Shaping a nanobody against a bacterial CPCC domain

How can a binder cover a surface where acidic side chains lie among aromatic and aliphatic ones? Burying the nonpolar groups is useful, but a carboxylate stripped of water needs a new polar partner. This is the problem posed by a site on a bacterial cysteine-rich CPCC domain-containing protein, and the binder is a 125-residue nanobody. All structures and outcomes here are model predictions, and experiments might show something different.

Target sequence: MRKLFRKNNTKLRCPCCNYKTLKEFGNYDICPVCFWEDDGVVDLDIISGPNHISLRQAQRNFMMFGGCDEHALSFVRKPKANEY

Starting nanobody: QVQLVESGGGLVQAGGSLRLACIASGRTFSTKAMAWFRQAPGKEREFVAAIKWNGDSTYYGESVKGRFTISRDNAKNTVYLQMNRLKPEDTAVYFCAASSTPSTGRFLPPGFDFWGQGTQVTVSS

In silico complex, binder last:
């Protein structure tokens, strides 16, 4: 079978956790690893509307306890091998 | 405006199954996501499951993951919740909700613009 990779090698890195989890930027997809809702904000200090925190704080939270905030912890999973 | 009507609730024994339906009417083309929430007496409304319009993305609360399945039929403007292996702790009023924007506030209730009246699910032991 001639095989073209369908999606995993074309996924984009989540700005919060840096894993390859997003189909595209700014489409309000939710990263399954850190639970950041991608509203297109990449400035570290702008408060994200859907997330109610800055990307800088979300990145710190992910490094500290594995989600973009405490609410995220009920939804997150470990990254898959192809998301690194 | 969007109106949401739930159906399919009732009494079921533990281990059993129910299928809830939520029929949307009105300006249904403007909905971007639909979700199920539940509320037991004396507790806050809890997220159960959500489905987004354009991604086939489904999301589940931890307590129902693997047991419940959310799906939709766009031709009927209907969202379903298939609930399997029901437990007494699943007893609650189940609400259908819809969002008119791409953001759902990460599945917190204020992220949803439209709500149904709810349908009771009771799981006996």
């Amino acid at each position: 079978m001639r095989k073209l990779f369908r999606k995993n090698n074309t996924k984009l890195r989540c700005p919060c956790c840096n894993y390859k989890t997003l189909k595209e930027f700014g489409n309000y997809d939710i990263c399954p690893v850190c639970f950041w809702e991608d509203d297109g904000v990449v400035d570290l200090d702008i408060i994200s509307g859907p997330n109610h925190i800055s990307l800088r704080q979300a990145q710190r939270n992910f490094m500290m306890f594995g989600g973009c905030d405490e609410h995220a912890l009920s939804f997150v999973r470990k990254p898959k091998a192809n998301e690194y | 405006q969007v109106q949401l009507v739930e159906s399919g609730g009732g009494l079921v024994q533990a281990g059993g199954s129910l299928r809830l339906a939520c029929i949307a009417s009105g300006r249904t083309f403007s909905t971007k996501a639909m979700a199920w929430f539940r509320q037991a007496p004396g507790k806050e409304r809890e997220f159960v499951a959500a489905i987004k319009w354009n991604g086939d993305s489904t999301y589940y609360g931890e307590s129902v993951k693997g047991r419940f399945t959310i799906s939709r039929d766009n031709a009927k403007n209907t969202v379903y919740l298939q609930m399997n292996r029901l437990k007494p702790e699943d007893t609650a009023v189940y609400f259908c909700a819809a969002s008119s924007t791409p953001s759902t506030g990460r599945f917190l209730p204020p992220g949803f613009d439209f709500w149904g009246q709810g349908t009771q699910v009771t799981v006996s032991s």

Numbering runs sequentially along each chain and follows no antibody scheme. Each variant is built on and compared with the current lead, the best design so far, beginning with the starting nanobody.

What does Y59L do in the binder's CDR2 loop?

Prediction: The variant ranks worse. Tyrosine rests against target I30, whereas leucine meets target F35 and F75 instead. The new nonpolar contacts apparently do not make up for a broad ring beside I30.

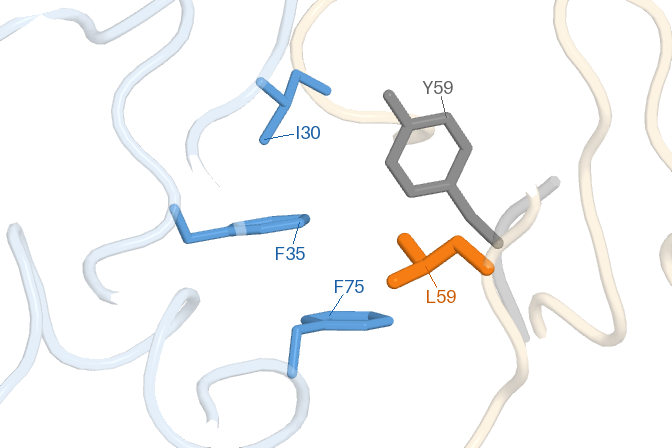
Y59L with target I30, F35 and F75; close-ups show the old side chain in gray, the new one in orange and target residues in blue. Here and below, any dashes link polar atoms that lie close in one sampled model; the discussion ignores those that don't recur across predictions.

How does K52G/P102T/F107P, spanning CDR2 and CDR3, fare?

Prediction: The modelled interface deteriorates sharply, and the binder cannot be placed reliably. In the lead, K52 hydrogen-bonds to the backbone of target Y28, P102 touches that residue, and F107 covers target I30 and F35. Removing the amine or the aromatic ring could each be costly, but their effects cannot be separated here.

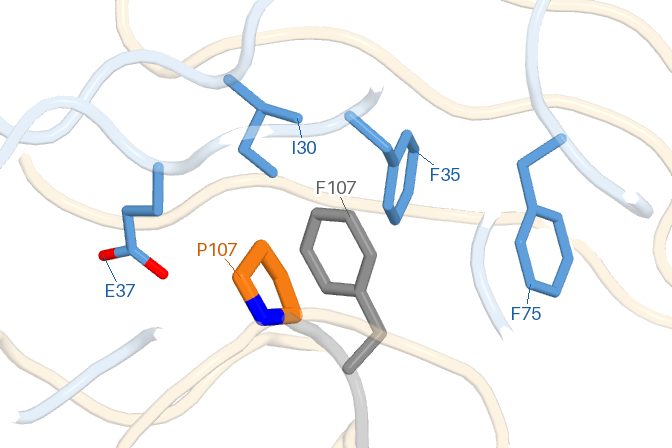
F107P with target I30, F35, E37 and F75.

What follows from R106K in CDR3?

Prediction: The ranking is about the same, so arginine stays. Lysine preserves the salt bridge to target D69, the hydrogen bond to N51, the backbone hydrogen bonds to E37 and H71, and most of the packing, except against H71. Either long, positive side chain seems to serve.

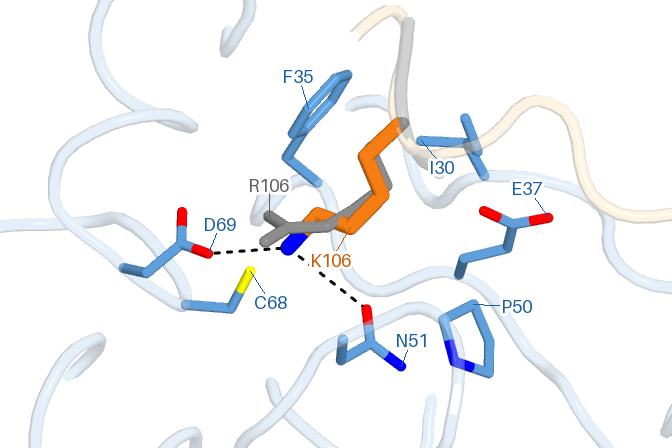
R106K with target residues including F35, E37, N51 and D69.

What about G55S/Y59L/L108F?

Prediction: The calculation disfavors it and finds no dependable pose. In the lead, G55 has no stable partner, Y59 meets target I30, and L108 meets target H71. Y59L is unfavorable alone and may account for the decline, leaving the other replacements unjudged.

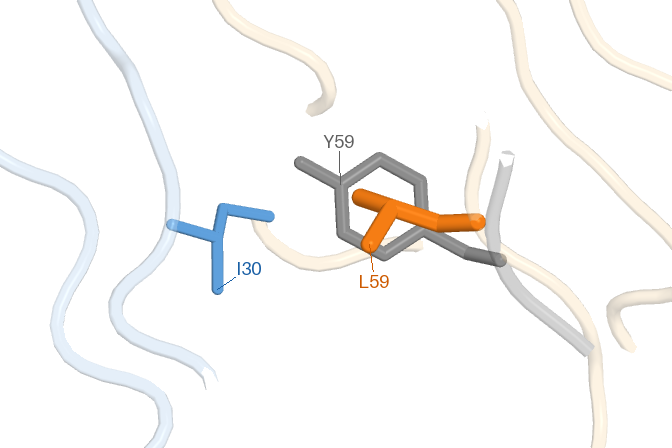
Y59L beside target I30.

How does N54Q in CDR2 compare?

Prediction: Computed binding is essentially unchanged, and the replacement is not kept. Asparagine has no persistent target contact, while the longer glutamine hydrogen-bonds to target N27. A new bond may bring little when it merely replaces bonds to water.

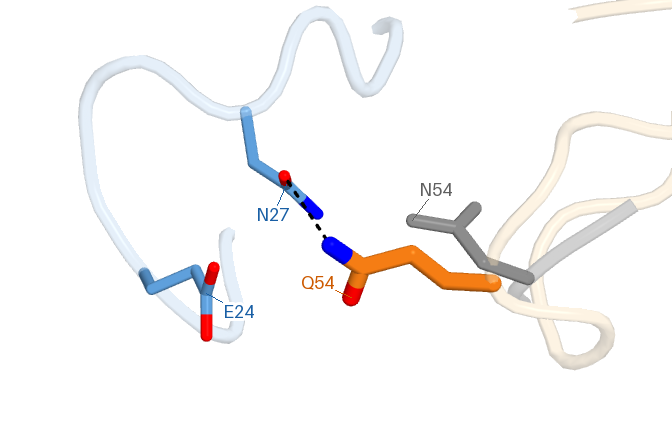
N54Q with target E24 and N27.

What is the effect of R106L?

Prediction: Computed binding goes down steeply, and the pose becomes uncertain. Leucine can supply neither the salt bridge to target D69 nor a side-chain hydrogen bond to N51. Since lysine is tolerated, reach and positive charge probably matter here.

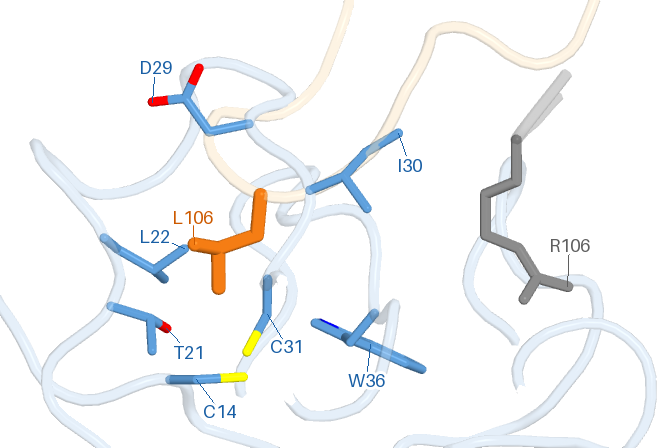
R106L overlaid on the lead's pose, with target residues including D29, I30 and W36.

How does G55W/S57D/P102S fare?

Prediction: It ranks better and becomes the current lead. Where glycine had no lasting contact, W55 lies against target F5 and K23. S57 only grazed K23, but D57 forms a salt bridge with it, despite sitting near the like-charged target D29. S102 keeps proline's contact with target Y28, while binder S103 loses its hydrogen bond to target E37. The new contacts around K23 plausibly explain the gain, though this variant cannot assign credit.

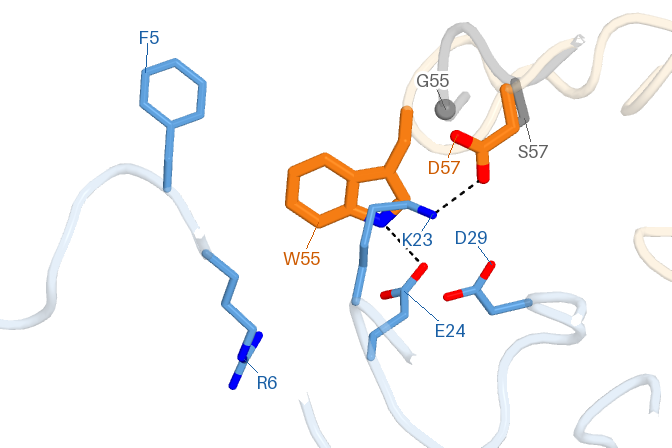
G55W and S57D with target F5, R6, K23, E24 and D29.

What happens with W55F?

Prediction: The ranking holds roughly level, and tryptophan remains. Phenylalanine keeps the contact with target K23 and trades F5 for E24. Either ring can apparently cover the hydrocarbon stretch of the lysine side chain.

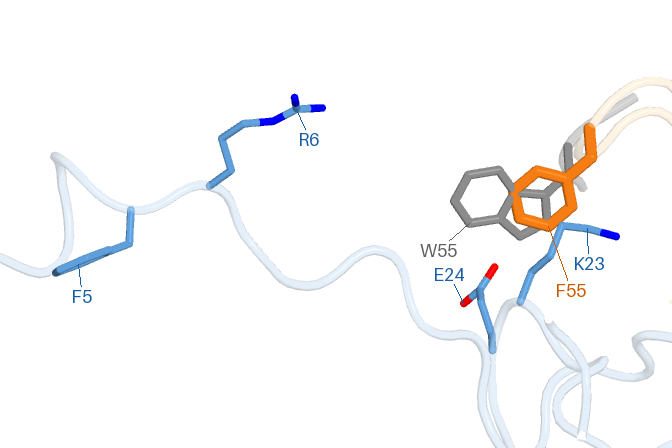
W55F with target F5, R6, K23 and E24.

What does S103K do in CDR3?

Prediction: The modelled interface improves, making this the current lead. Serine touches target Y28, and the longer lysine extends that contact to P50. Binder K52 also gains contact with target I30, and binder T104 a hydrogen bond to E37. K103 forms no salt bridge, so the benefit may come from wider packing and better-seated neighbors.

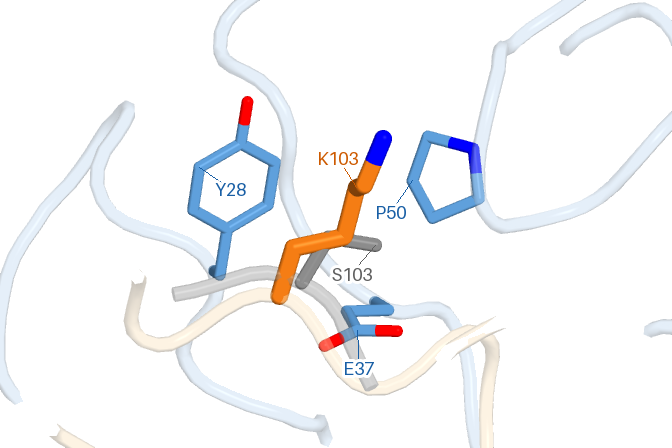
S103K with target Y28, E37 and P50.

How does W55G compare?

Prediction: Computed binding goes down. In this lead, tryptophan lies along target K23 and hydrogen-bonds to E24, and glycine keeps neither interaction. Binder K52 also loses a salt bridge to target E37, and Y59 its contact with F35. Tryptophan thus contributes in its own right, perhaps by steadying CDR2.

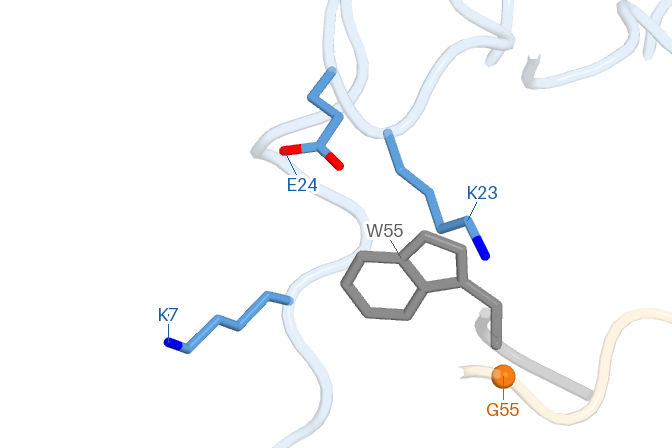
W55G with target K7, K23 and E24.

What comes of T101I/S102D/R106K, all in CDR3?

Prediction: It ranks far worse, with no trustworthy placement on the target. In the lead, T101 brushes target Y28, S102 rests against it, and R106 bridges to D69. R106K was neutral earlier, so suspicion falls on the other replacements, perhaps the added negative charge near an acidic surface. Neither is tested alone.

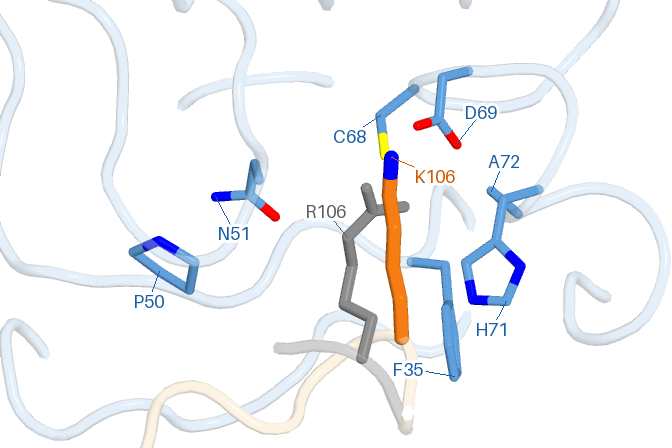
R106K overlaid on the lead's pose, with target residues including F35, N51, D69 and H71.

What is the effect of G105N in CDR3?

Prediction: The calculation favors it, and it becomes the current lead. Glycine and asparagine make the same backbone hydrogen bond to target E37, so the contacts do not explain the gain. Asparagine might restrain the loop in a useful shape.

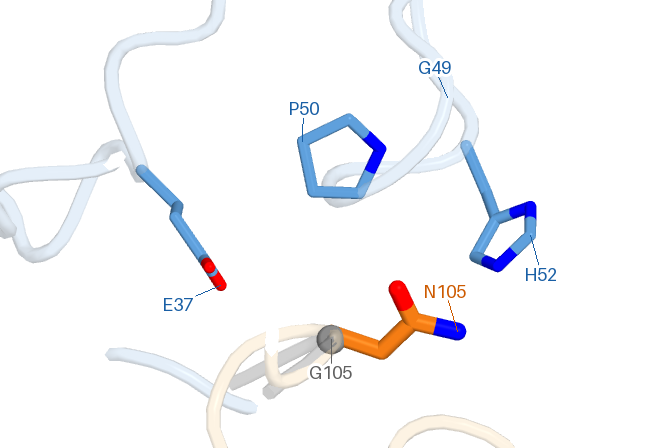
G105N with target E37, G49, P50 and H52.

How does N54Q/K103V/T104Y fare?

Prediction: The modelled interface deteriorates badly. Q54 retains the hydrogen bond that N54 now makes to target E24 and adds N27, but V103 keeps only Y28 and loses P50. Y104 touches target I30 and preserves the backbone bond to E37, while giving up threonine's side-chain bond to it. Binder K52 loses I30 and its E37 salt bridge, and W55 its bond to E24. Depriving E37 of polar partners is a plausible cause, though no replacement is isolated.

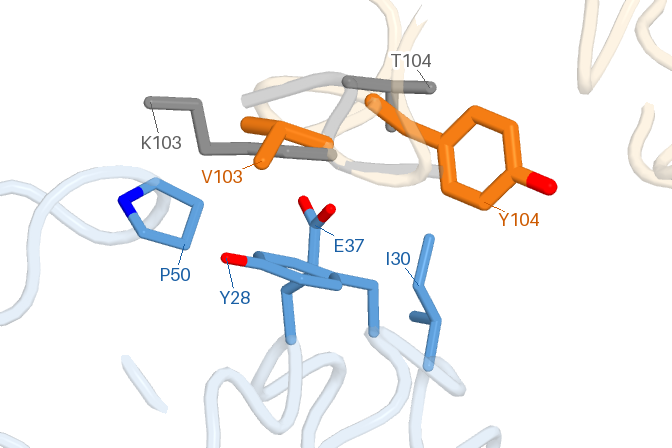
T104Y and K103V with target Y28, I30, E37 and P50.

What follows from L108G in CDR3?

Prediction: Computed binding falls by a large margin. Leucine leans on target H71, and glycine holds no contact. Binder K52 also parts from target I30, and Y59 from F35. These losses in another loop suggest that leucine helps position the whole binding face.

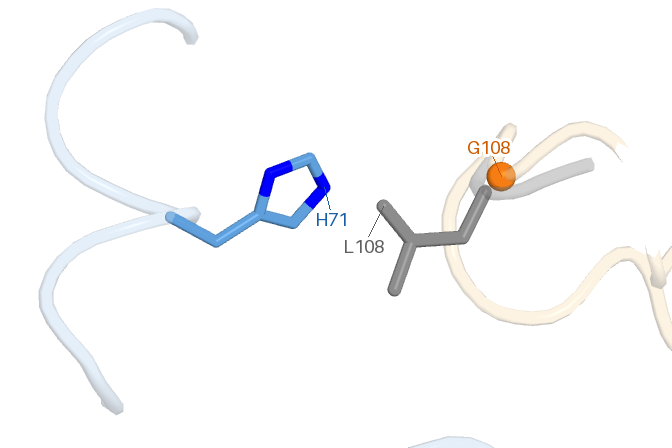
L108G beside target H71.

What does K52Q do in CDR2?

Prediction: The calculation strongly disfavors it. Lysine hydrogen-bonds to the backbone of target Y28, lies against I30 and pairs with E37, whereas glutamine only skims Y28, D29 and I30. Binder N54 and W55 lose their bonds to target E24, and Y59 loses I30. A shorter, neutral amide seems unable to anchor the loop.

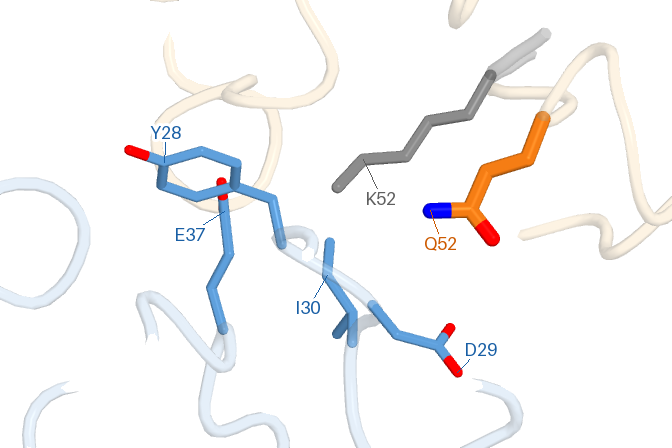
K52Q with target Y28, D29, I30 and E37.

How does S102P compare?

Prediction: It ranks about the same, so serine is retained. Both residues contact target Y28. Restoring the original proline makes little difference, suggesting that P102S added little to the earlier gain.

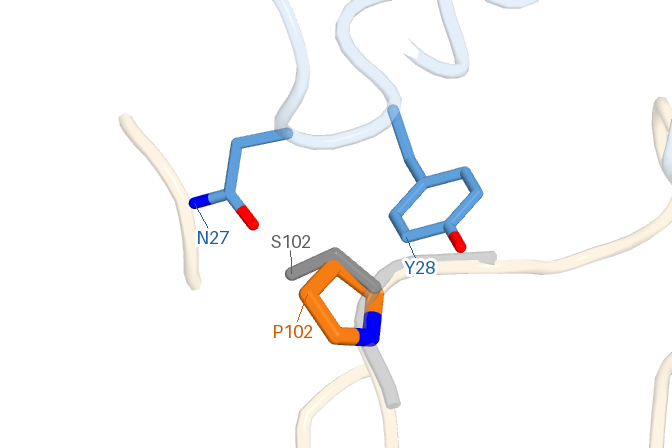
S102P with target N27 and Y28.

What about N54L/K103V/N105Y?

Prediction: The variant ranks much worse. L54 gives up asparagine's hydrogen bond to target E24 and only brushes E24 and N27. V103 still touches target Y28 and P50, and Y105 adds contact with P50 while keeping the backbone bond to E37. However, binder K52 loses I30, W55 its bond to E24, and T104 its side-chain bond to E37. Extra packing apparently fails to offset the lost polar bonds. Both variants containing K103V fare poorly, but it is never tested alone.

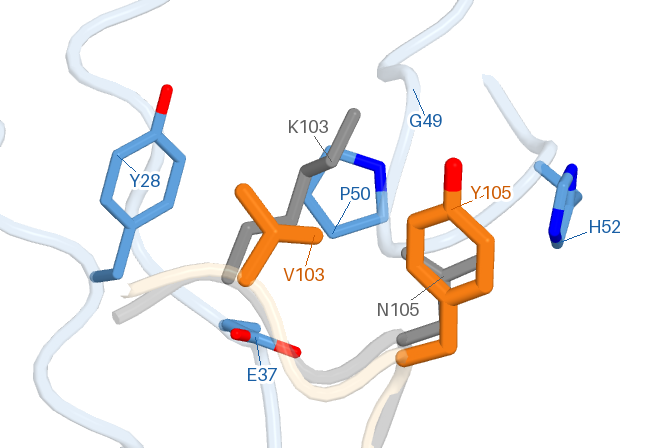
N105Y and K103V with target Y28, E37, G49, P50 and H52.

The best design overall carries G55W/S57D/P102S/S103K/G105N. It ranks far better than the start, and its interface is modelled with confidence.

Final nanobody: QVQLVESGGGLVQAGGSLRLACIASGRTFSTKAMAWFRQAPGKEREFVAAIKWNWDDTYYGESVKGRFTISRDNAKNTVYLQMNRLKPEDTAVYFCAASSTSKTNRFLPPGFDFWGQGTQVTVSS

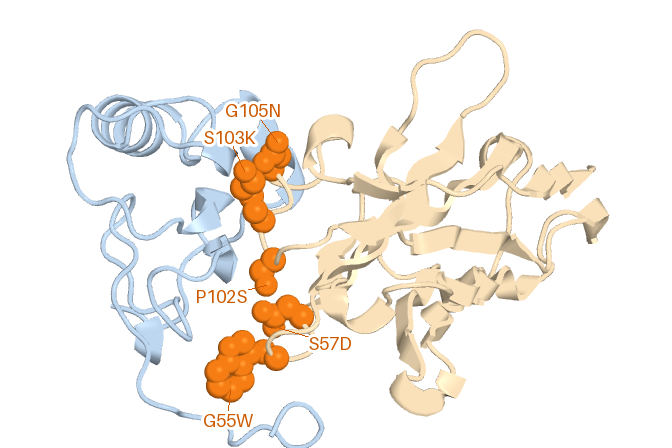
The final complex, with the target in pale blue, the binder in pale orange and side chains that differ from the start as orange spheres.

For this target, the predictions favor long, positive side chains at binder positions 52 and 106: lysine facing target E37, and arginine or lysine facing D69. Binder T104 and the backbone of residues 104 to 106 give E37 further partners, while N54 and W55 bond to target E24. Lysine is preferred to serine at 103, and asparagine to glycine at 105.

The favored packing uses an aromatic ring at binder position 55 against target K23, tyrosine at 59 against I30 and F35, and leucine at 108 against H71. Binder F107 and framework F47 cover target F75, and D57 pairs with K23, though none of these is tested alone. Position 102 accepts serine or proline. The calculations argue against neutral replacements at 52 or 106, glycine at 55 or 108, leucine at 59, and combinations that trade hydrogen bonds to the target's glutamates for nonpolar bulk.